# Varying an antibody Fv against a carrier domain protein

The target was a carrier domain-containing protein from Hyphomicrobiales, and the binder was an antibody Fv.

Target sequence: MSTIRQAVVDILVERGGDPSIDPGEALFTSGRLDSVAAVQIMLVLERDFGIDLAEADFDISRLDTLNDLEQLVSA

Starting design: VH: QVQLVQSGAEVKKPGASVKVSCKAFGYTFWDSLMHWVRQAPGQGLEWVGWILPSESYTRYAQKFQGRVTMTRDTSISTAYMELSRLRSDDTAVYYCARDLYHLTDGLASWGQGTMVTVSS VL: DIQMTQSPSSVSASVGDRVTIACQASQYIDYRLNWYQQRPGKAPQLLIYAASTLQSGVPSRFSGSGSGTDFTLTINSLQPEDFATYYCQQLPIVPVTFGGGTKLEIK

Predicted complex (target, then binder):
Amino acid sequence: MSTIRQAVVDILVERGGDPSIDPGEALFTSGRLDSVAAVQIMLVLERDFGIDLAEADFDISRLDTLNDLEQLVSA
Amino acid sequence: QVQLVQSGAEVKKPGASVKVSCKAFGYTFWDSLMHWVRQAPGQGLEWVGWILPSESYTRYAQKFQGRVTMTRDTSISTAYMELSRLRSDDTAVYYCARDLYHLTDGLASWGQGTMVTVSS
Amino acid sequence: DIQMTQSPSSVSASVGDRVTIACQASQYIDYRLNWYQQRPGKAPQLLIYAASTLQSGVPSRFSGSGSGTDFTLTINSLQPEDFATYYCQQLPIVPVTFGGGTKLEIK
Repeated sequence: MSTIRQAVVDILVERGGDPSIDPGEALFTSGRLDSVAAVQIMLVLERDFGIDLAEADFDISRLDTLNDLEQLVSA
Repeated sequence: QVQLVQSGAEVKKPGASVKVSCKAFGYTFWDSLMHWVRQAPGQGLEWVGWILPSESYTRYAQKFQGRVTMTRDTSISTAYMELSRLRSDDTAVYYCARDLYHLTDGLASWGQGTMVTVSS
Repeated sequence: DIQMTQSPSSVSASVGDRVTIACQASQYIDYRLNWYQQRPGKAPQLLIYAASTLQSGVPSRFSGSGSGTDFTLTINSLQPEDFATYYCQQLPIVPVTFGGGTKLEIK
């Protein structure tokens, strides 16, 4: 099982980007990742980490940093 | 220039299904979310759901779960929304709409709308 | 689902007036609120995104402000073409929701 950090790195590499990421760095609001990548991260959260994004309202701005993503998977 | 061109008006009886198409021009179709929004006559805007064409990933508003299916054909840059078991309160204009760059940056491009009328 | 409450539901104003439309979210959405204009018989058009950023081609008499849960659309020096219905919309919370709309009528 890979970490959420590794999943984000894999998505960046697949899209030809720099795999280095600071934990507080904006991913989507900076333009490093687009809406397609956001949905790919949502799929990873659901399939690999068992996060139920459909059970309740989901705030998609929580995808914008590694810190946010790590909080999601550690809860 | 981004353009979204929708299929023509439909008249249906209760219990039938309707499939509305939305053909996209001027951008890479599978690289953006496509939303569907409806508006009953004289009423406000109501989100139906979205599809990401590249993954065929969909999310639907709860009230449409089980009755709506969103699909796409990437070879012709076309999204579809099918609504089944129609009832009179499904009478509305159905719009497709594309966001800008991120999920939260608003719906910058809209189709012209497709009137769906459900009457006995 | 997050509820978006617009007020007023309608307003009558004269050309040249300043008009303010309010939108309140039932949950914190930071600044992730969009405004649309819909003229009769037409599709909605994006006016403002991220609470305060004007979409390309939108006249500077339109402005947006607010964050958290309370947002405002302001039209300075109302023009005849501003007769329309205005909707707020939030997206960071899925499912996406719109306000009920504010109909602006020119006296």

The starting design rested its VH loops against the target helix running from S35 to E46, while CDR-L3 of VL made backbone hydrogen bonds with target F58 and I60. Numbering is sequential along each chain, and binder residues are marked VH or VL.

Every structure and outcome here came from prediction, with no affinity measured. Each candidate was built on and compared with the template, meaning the best design so far.

## 1. VL P92L

The backbone of VL P92, in CDR-L3, hydrogen-bonded to that of target I60. Leucine was strongly disfavored by the calculation, and no reliable pose emerged. Proline's ring may have held the loop in shape for that bond.

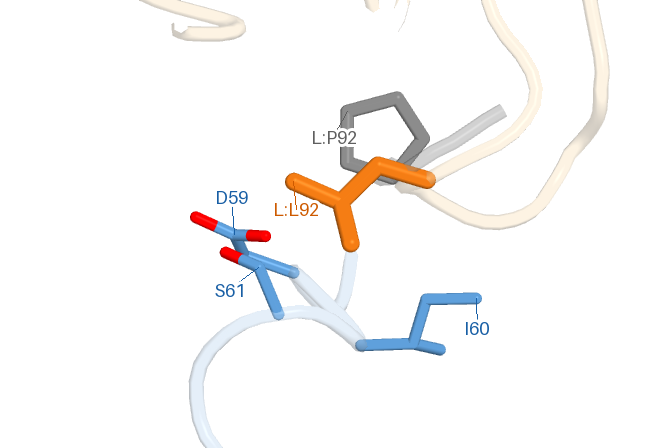
VL P92L, laid onto the earlier pose near target D59, I60 and S61, with the old side chain gray, the new one orange and target residues blue. These views use one predicted model apiece and draw its polar contacts as dashes; only those that persist from model to model count as bonds in the text.

## 2. VH S32H/L100G

VH S32 in CDR-H1 grazed target V36, while VH L100 in CDR-H3 had no lasting contact. The pair was predicted to boost binding and entered the template. The histidine still only brushed V36, but the glycine backbone bonded to target S35, and VH W50 settled against target V39. Glycine may have relaxed the loop, although neither replacement was tested alone.

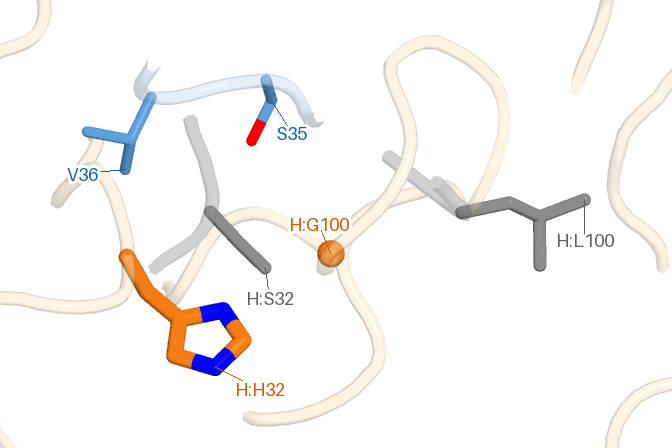
VH S32H/L100G beside target S35 and V36.

## 3. VH Y57L

In CDR-H2, VH Y57 lay across target V39, M42, L43 and E46, hydrogen-bonding to the last. Leucine brought a large predicted loss, and the binder could not be placed with confidence. The site probably suited tyrosine's broad ring and polar tip, both of which leucine lacks.

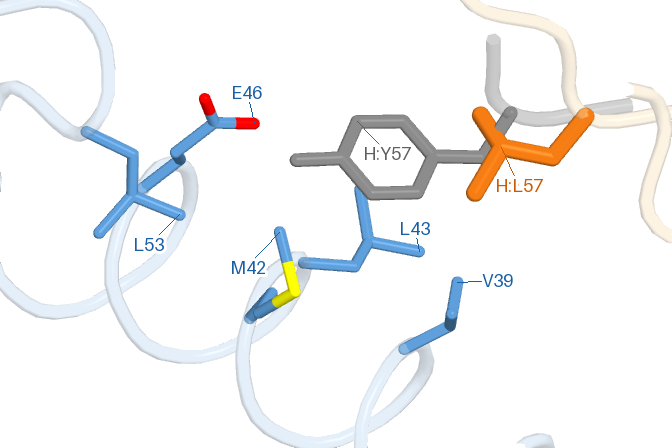
VH Y57L with target V39, M42, L43 and E46.

## 4. VL Y31N

VL Y31, in CDR-L1, only skimmed target T29. Asparagine left predicted binding about the same, so the template stood. It made no steady contact, and hydrogen bonds elsewhere to target S35 and D57 dropped out. The ring apparently contributed little.

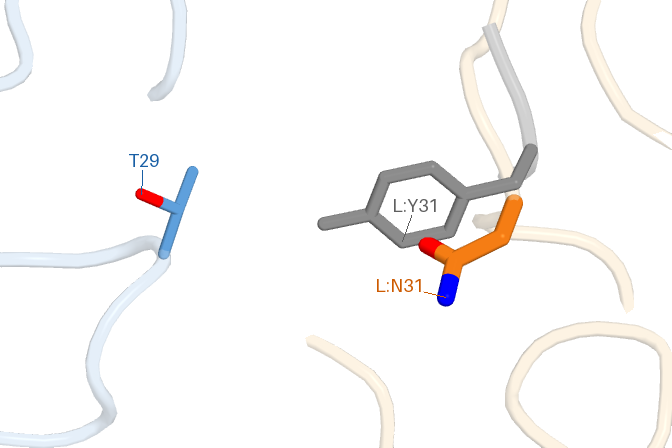
VL Y31N near target T29.

## 5. VH H102P

VH H102, in CDR-H3, rested on target G31. Proline was predicted to diminish binding. It met target D34 and S35 instead, while VH G100 lost its bond to S35 and VH L33 and W50 left target V39. A stiffer loop may have unsettled its neighbors.

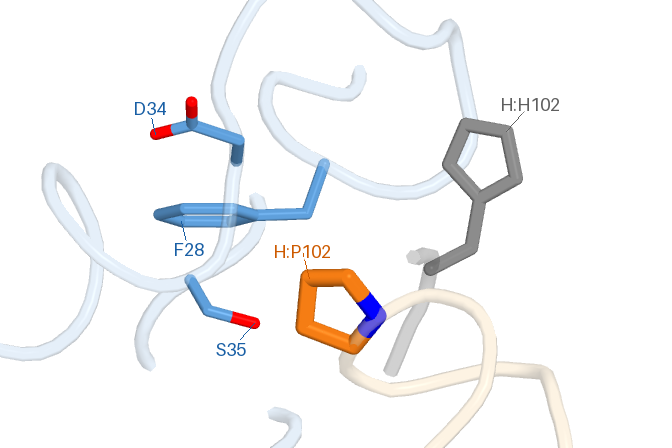
VH H102P near target F28, D34 and S35, with the old binder laid onto the new pose.

## 6. VH Y57V/Y101S

VH Y57 spanned the target helix, and VH Y101 in CDR-H3 hydrogen-bonded to target D34 and S35. The calculation disfavored this candidate. Valine reached only target L43, and serine kept just a backbone bond to S35. Reduced helix coverage would fit candidate 3, but the two effects could not be separated.

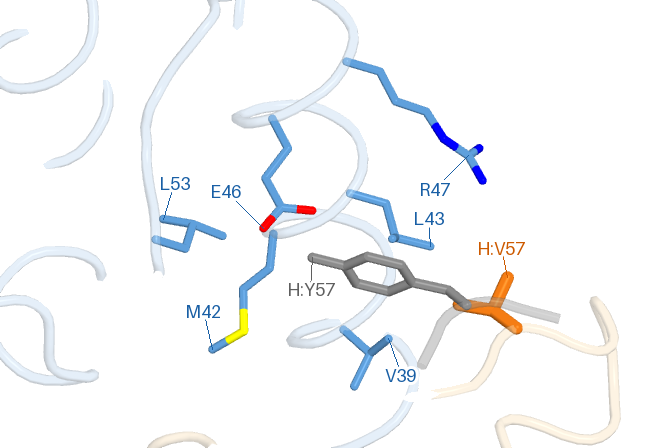
VH Y57V with target V39, M42, L43 and E46.

## 7. VL V94L

VL V94, in CDR-L3, shared a backbone hydrogen bond with target D57. Leucine gave a large predicted gain and was carried forward. It kept that bond, added one to target F58, and nestled against target F58 and I60. VH L103 and VL L91 also closed onto I60. The longer side chain likely filled out a hydrophobic cluster.

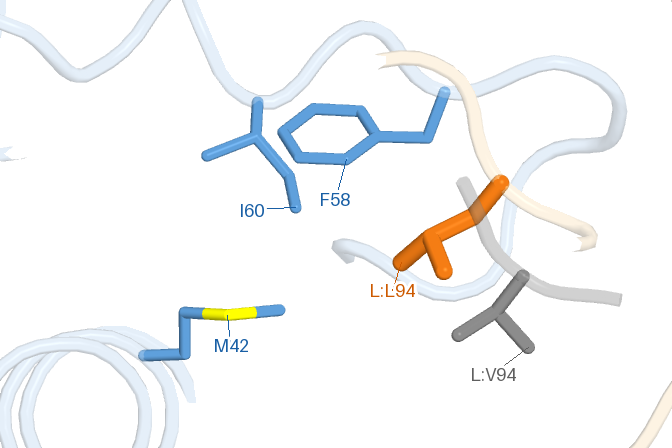
VL V94L among target M42, F58 and I60.

## 8. VH L52G/VL L94K

VH L52, in CDR-H2, covered target V36 and V39, and VL L94 covered target F58 and I60. Replacing both was predicted to diminish binding sharply. The pose shifted, glycine held no contact, and lysine bonded to the backbone of target A56. Losing either hydrophobic patch could have been responsible.

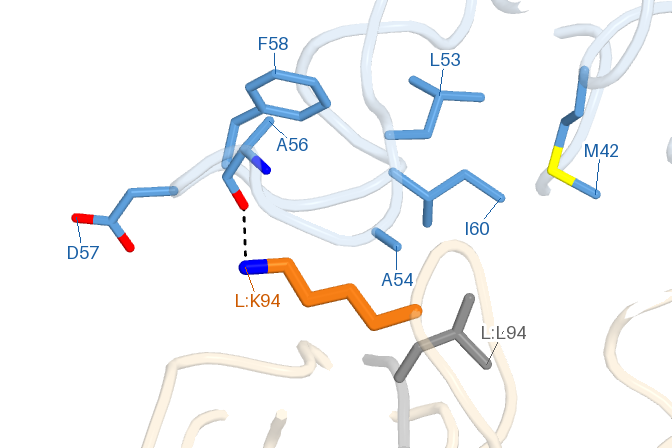
VL L94K with target A56, D57, F58 and I60.

## 9. VL R32Y

In CDR-L1, VL R32 leaned on target T29. The calculation was essentially indifferent to tyrosine, and arginine stayed. The ring touched target F28 instead, while VL L94 lost its bond to target D57. One peripheral contact seemingly stood in for another.

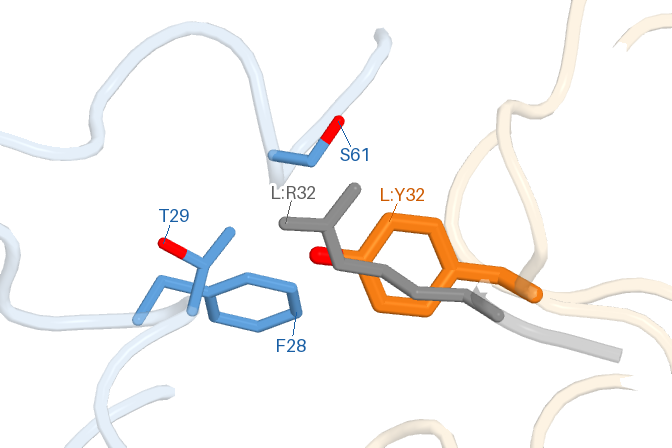
VL R32Y near target F28, T29 and S61.

## 10. VH H102Y/VL L94K

VH H102 touched target G31 and bonded to its backbone, while VL L94 sat against target F58 and I60. The result was a large predicted loss. Tyrosine contacted target G31, D34 and S35, but lysine merely grazed target F58 and D59, and VH L103 and VL L91 left I60. As in candidate 8, a charge in the hydrophobic cluster was a plausible cause, though never isolated.

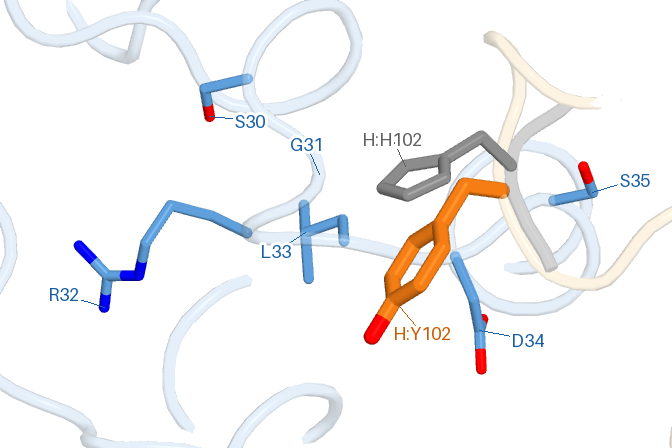
VH H102Y beside target G31, D34 and S35.

## 11. VH L33F/Y57R

VH L33, in CDR-H1, contacted target S35 and V39, and VH Y57 contacted target V39, L43 and E46. This pair was heavily disfavored by the calculation, which found no dependable pose. Phenylalanine may have crowded the helix, or arginine may have suited its nonpolar face poorly despite the nearby glutamate.

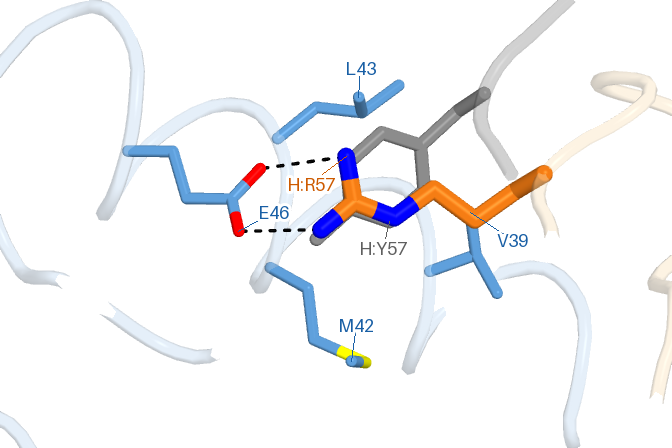
VH Y57R with target V39, M42, L43 and E46.

## 12. VH L103H

VH L103, in CDR-H3, was tucked among target S35, A38, V39 and I60. Histidine produced a predicted loss. It traded that packing for contact with target F28 and a backbone bond to S35, and VL L91 came off I60. A polar ring was probably a poorer match for this largely greasy spot.

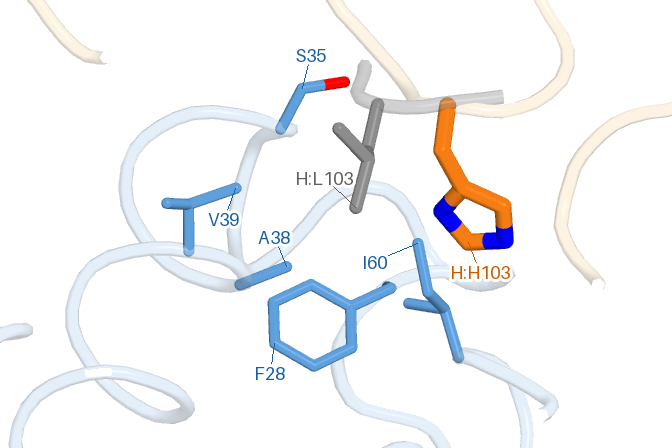
VH L103H among target F28, S35, A38, V39 and I60.

## 13. VH T104G/VL P95G

VH T104 in CDR-H3 had no persistent contact, and VL P95 in CDR-L3 just brushed target D57. The two glycines were predicted to diminish binding greatly. Neither engaged the target, and hydrogen bonds from VH R59 to target L53 and from VL D1 to D57 vanished. The replaced residues' contacts did not explain this, but added loop flexibility might.

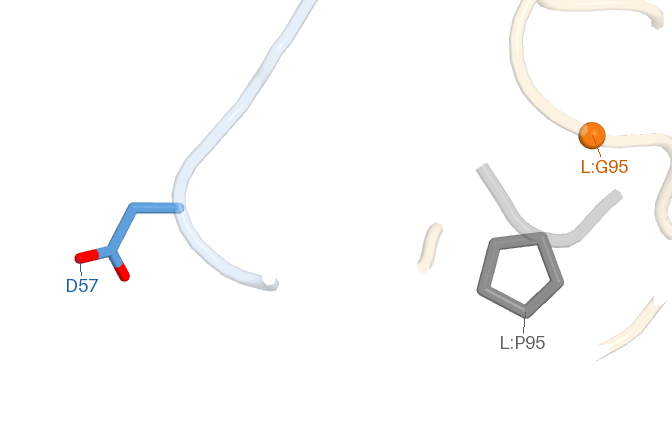
VL P95G near target D57.

## 14. VH W30Y

VH W30, in CDR-H1, lightly touched target V36. Tyrosine was about neutral in the calculation and was not kept. It skimmed target R15 and V36, suggesting an edge position that accepted either ring.

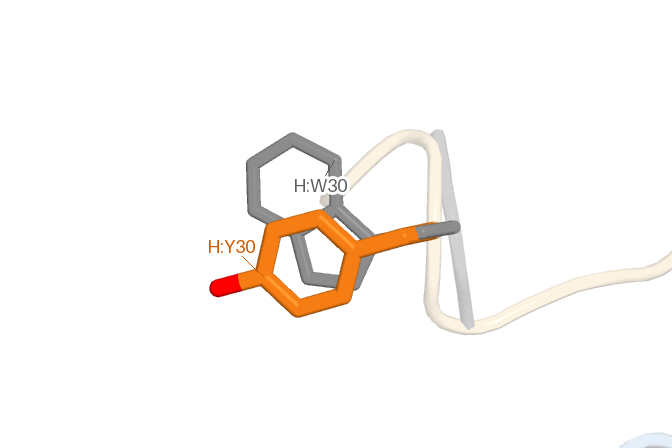
VH W30Y, with no target residue close enough to draw.

## 15. VH W50T

In CDR-H2, VH W50 pressed against target V39 and M42. A large predicted loss followed with threonine. It made no steady contact, and the bonds from VH Y57 to target E46 and from VH R59 to target L53 disappeared. The bulky indole likely both covered the helix and supported its neighbors.

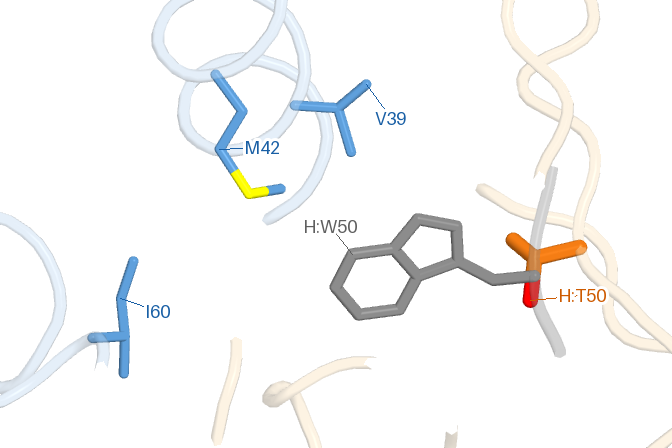
VH W50T with target V39, M42 and I60.

## 16. VH D31G/L103W

VH D31, in CDR-H1, formed a salt bridge with target R15, while VH L103 met target S35, A38, V39 and I60. The calculation strongly disfavored the combination. Glycine only grazed target V36. Tryptophan kept A38 and I60 and bonded to S35 through its backbone, but missed V39. The lost charge pair, the added bulk or both could have mattered.

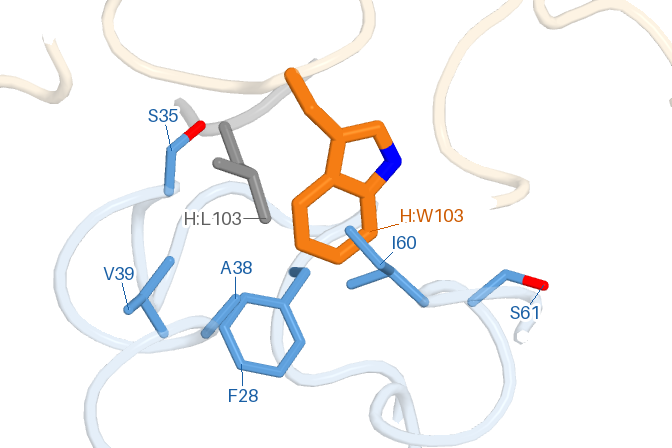
VH L103W among target S35, A38, V39 and I60.

## 17. VH Y101G

VH Y101 rested on target D34 and shared a backbone bond with target S35. Glycine was favored by the calculation and joined the template. The backbone bond survived, VH H102 moved from target G31 to F28, and VH L103 gained F28 while leaving target A38. Glycine's freedom may have let CDR-H3 settle toward that aromatic residue.

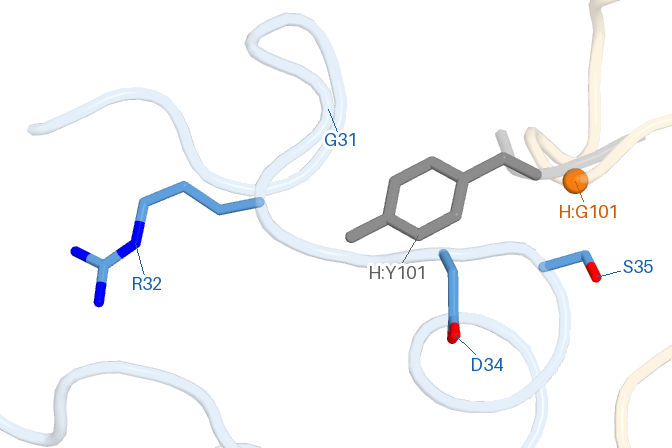
VH Y101G beside target G31, R32, D34 and S35.

## What this target wants

Candidate 17 was the best design overall. It carried VH S32H/L100G/Y101G and VL V94L, for a large predicted gain over the start.

Final design: VH: QVQLVQSGAEVKKPGASVKVSCKAFGYTFWDHLMHWVRQAPGQGLEWVGWILPSESYTRYAQKFQGRVTMTRDTSISTAYMELSRLRSDDTAVYYCARDGGHLTDGLASWGQGTMVTVSS VL: DIQMTQSPSSVSASVGDRVTIACQASQYIDYRLNWYQQRPGKAPQLLIYAASTLQSGVPSRFSGSGSGTDFTLTINSLQPEDFATYYCQQLPILPVTFGGGTKLEIK

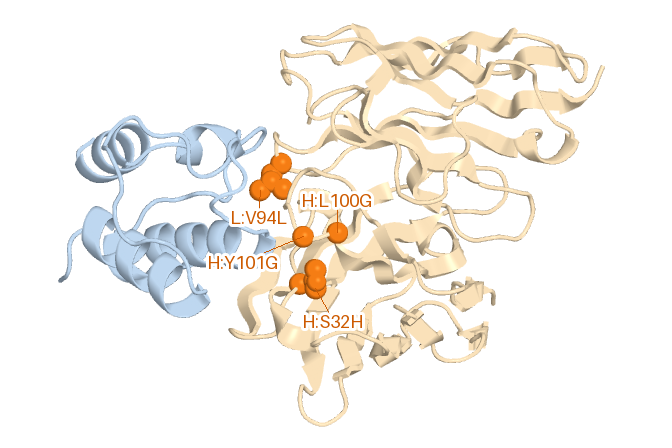
The final complex, with the target pale blue, the binder pale orange and side chains that differ from the start as orange spheres.

The predictions favored broad hydrophobic coverage of target V39, M42 and L43. Tryptophan at VH 50 and tyrosine at VH 57 supplied it alongside VH L33 and L52, with the tyrosine also bonding to target E46. Around target I60, they favored leucine at both VL 94 and VH 103.

The loops appeared to have different needs. In CDR-L3, the calculation preferred proline at VL 92, whose backbone paired with target I60. In CDR-H3, it preferred glycine at VH 101, and possibly at VH 100, with the backbone meeting target S35. VH 30, VL 31 and VL 32 each tolerated the replacement tried.

The predictions argued against shrinking the CDR-H2 aromatics, placing proline at VH 102 or putting a polar ring at VH 103. Lysine at VL 94 and glycines at VH 104 and VL 95 also looked worth avoiding, though that evidence came only from paired replacements.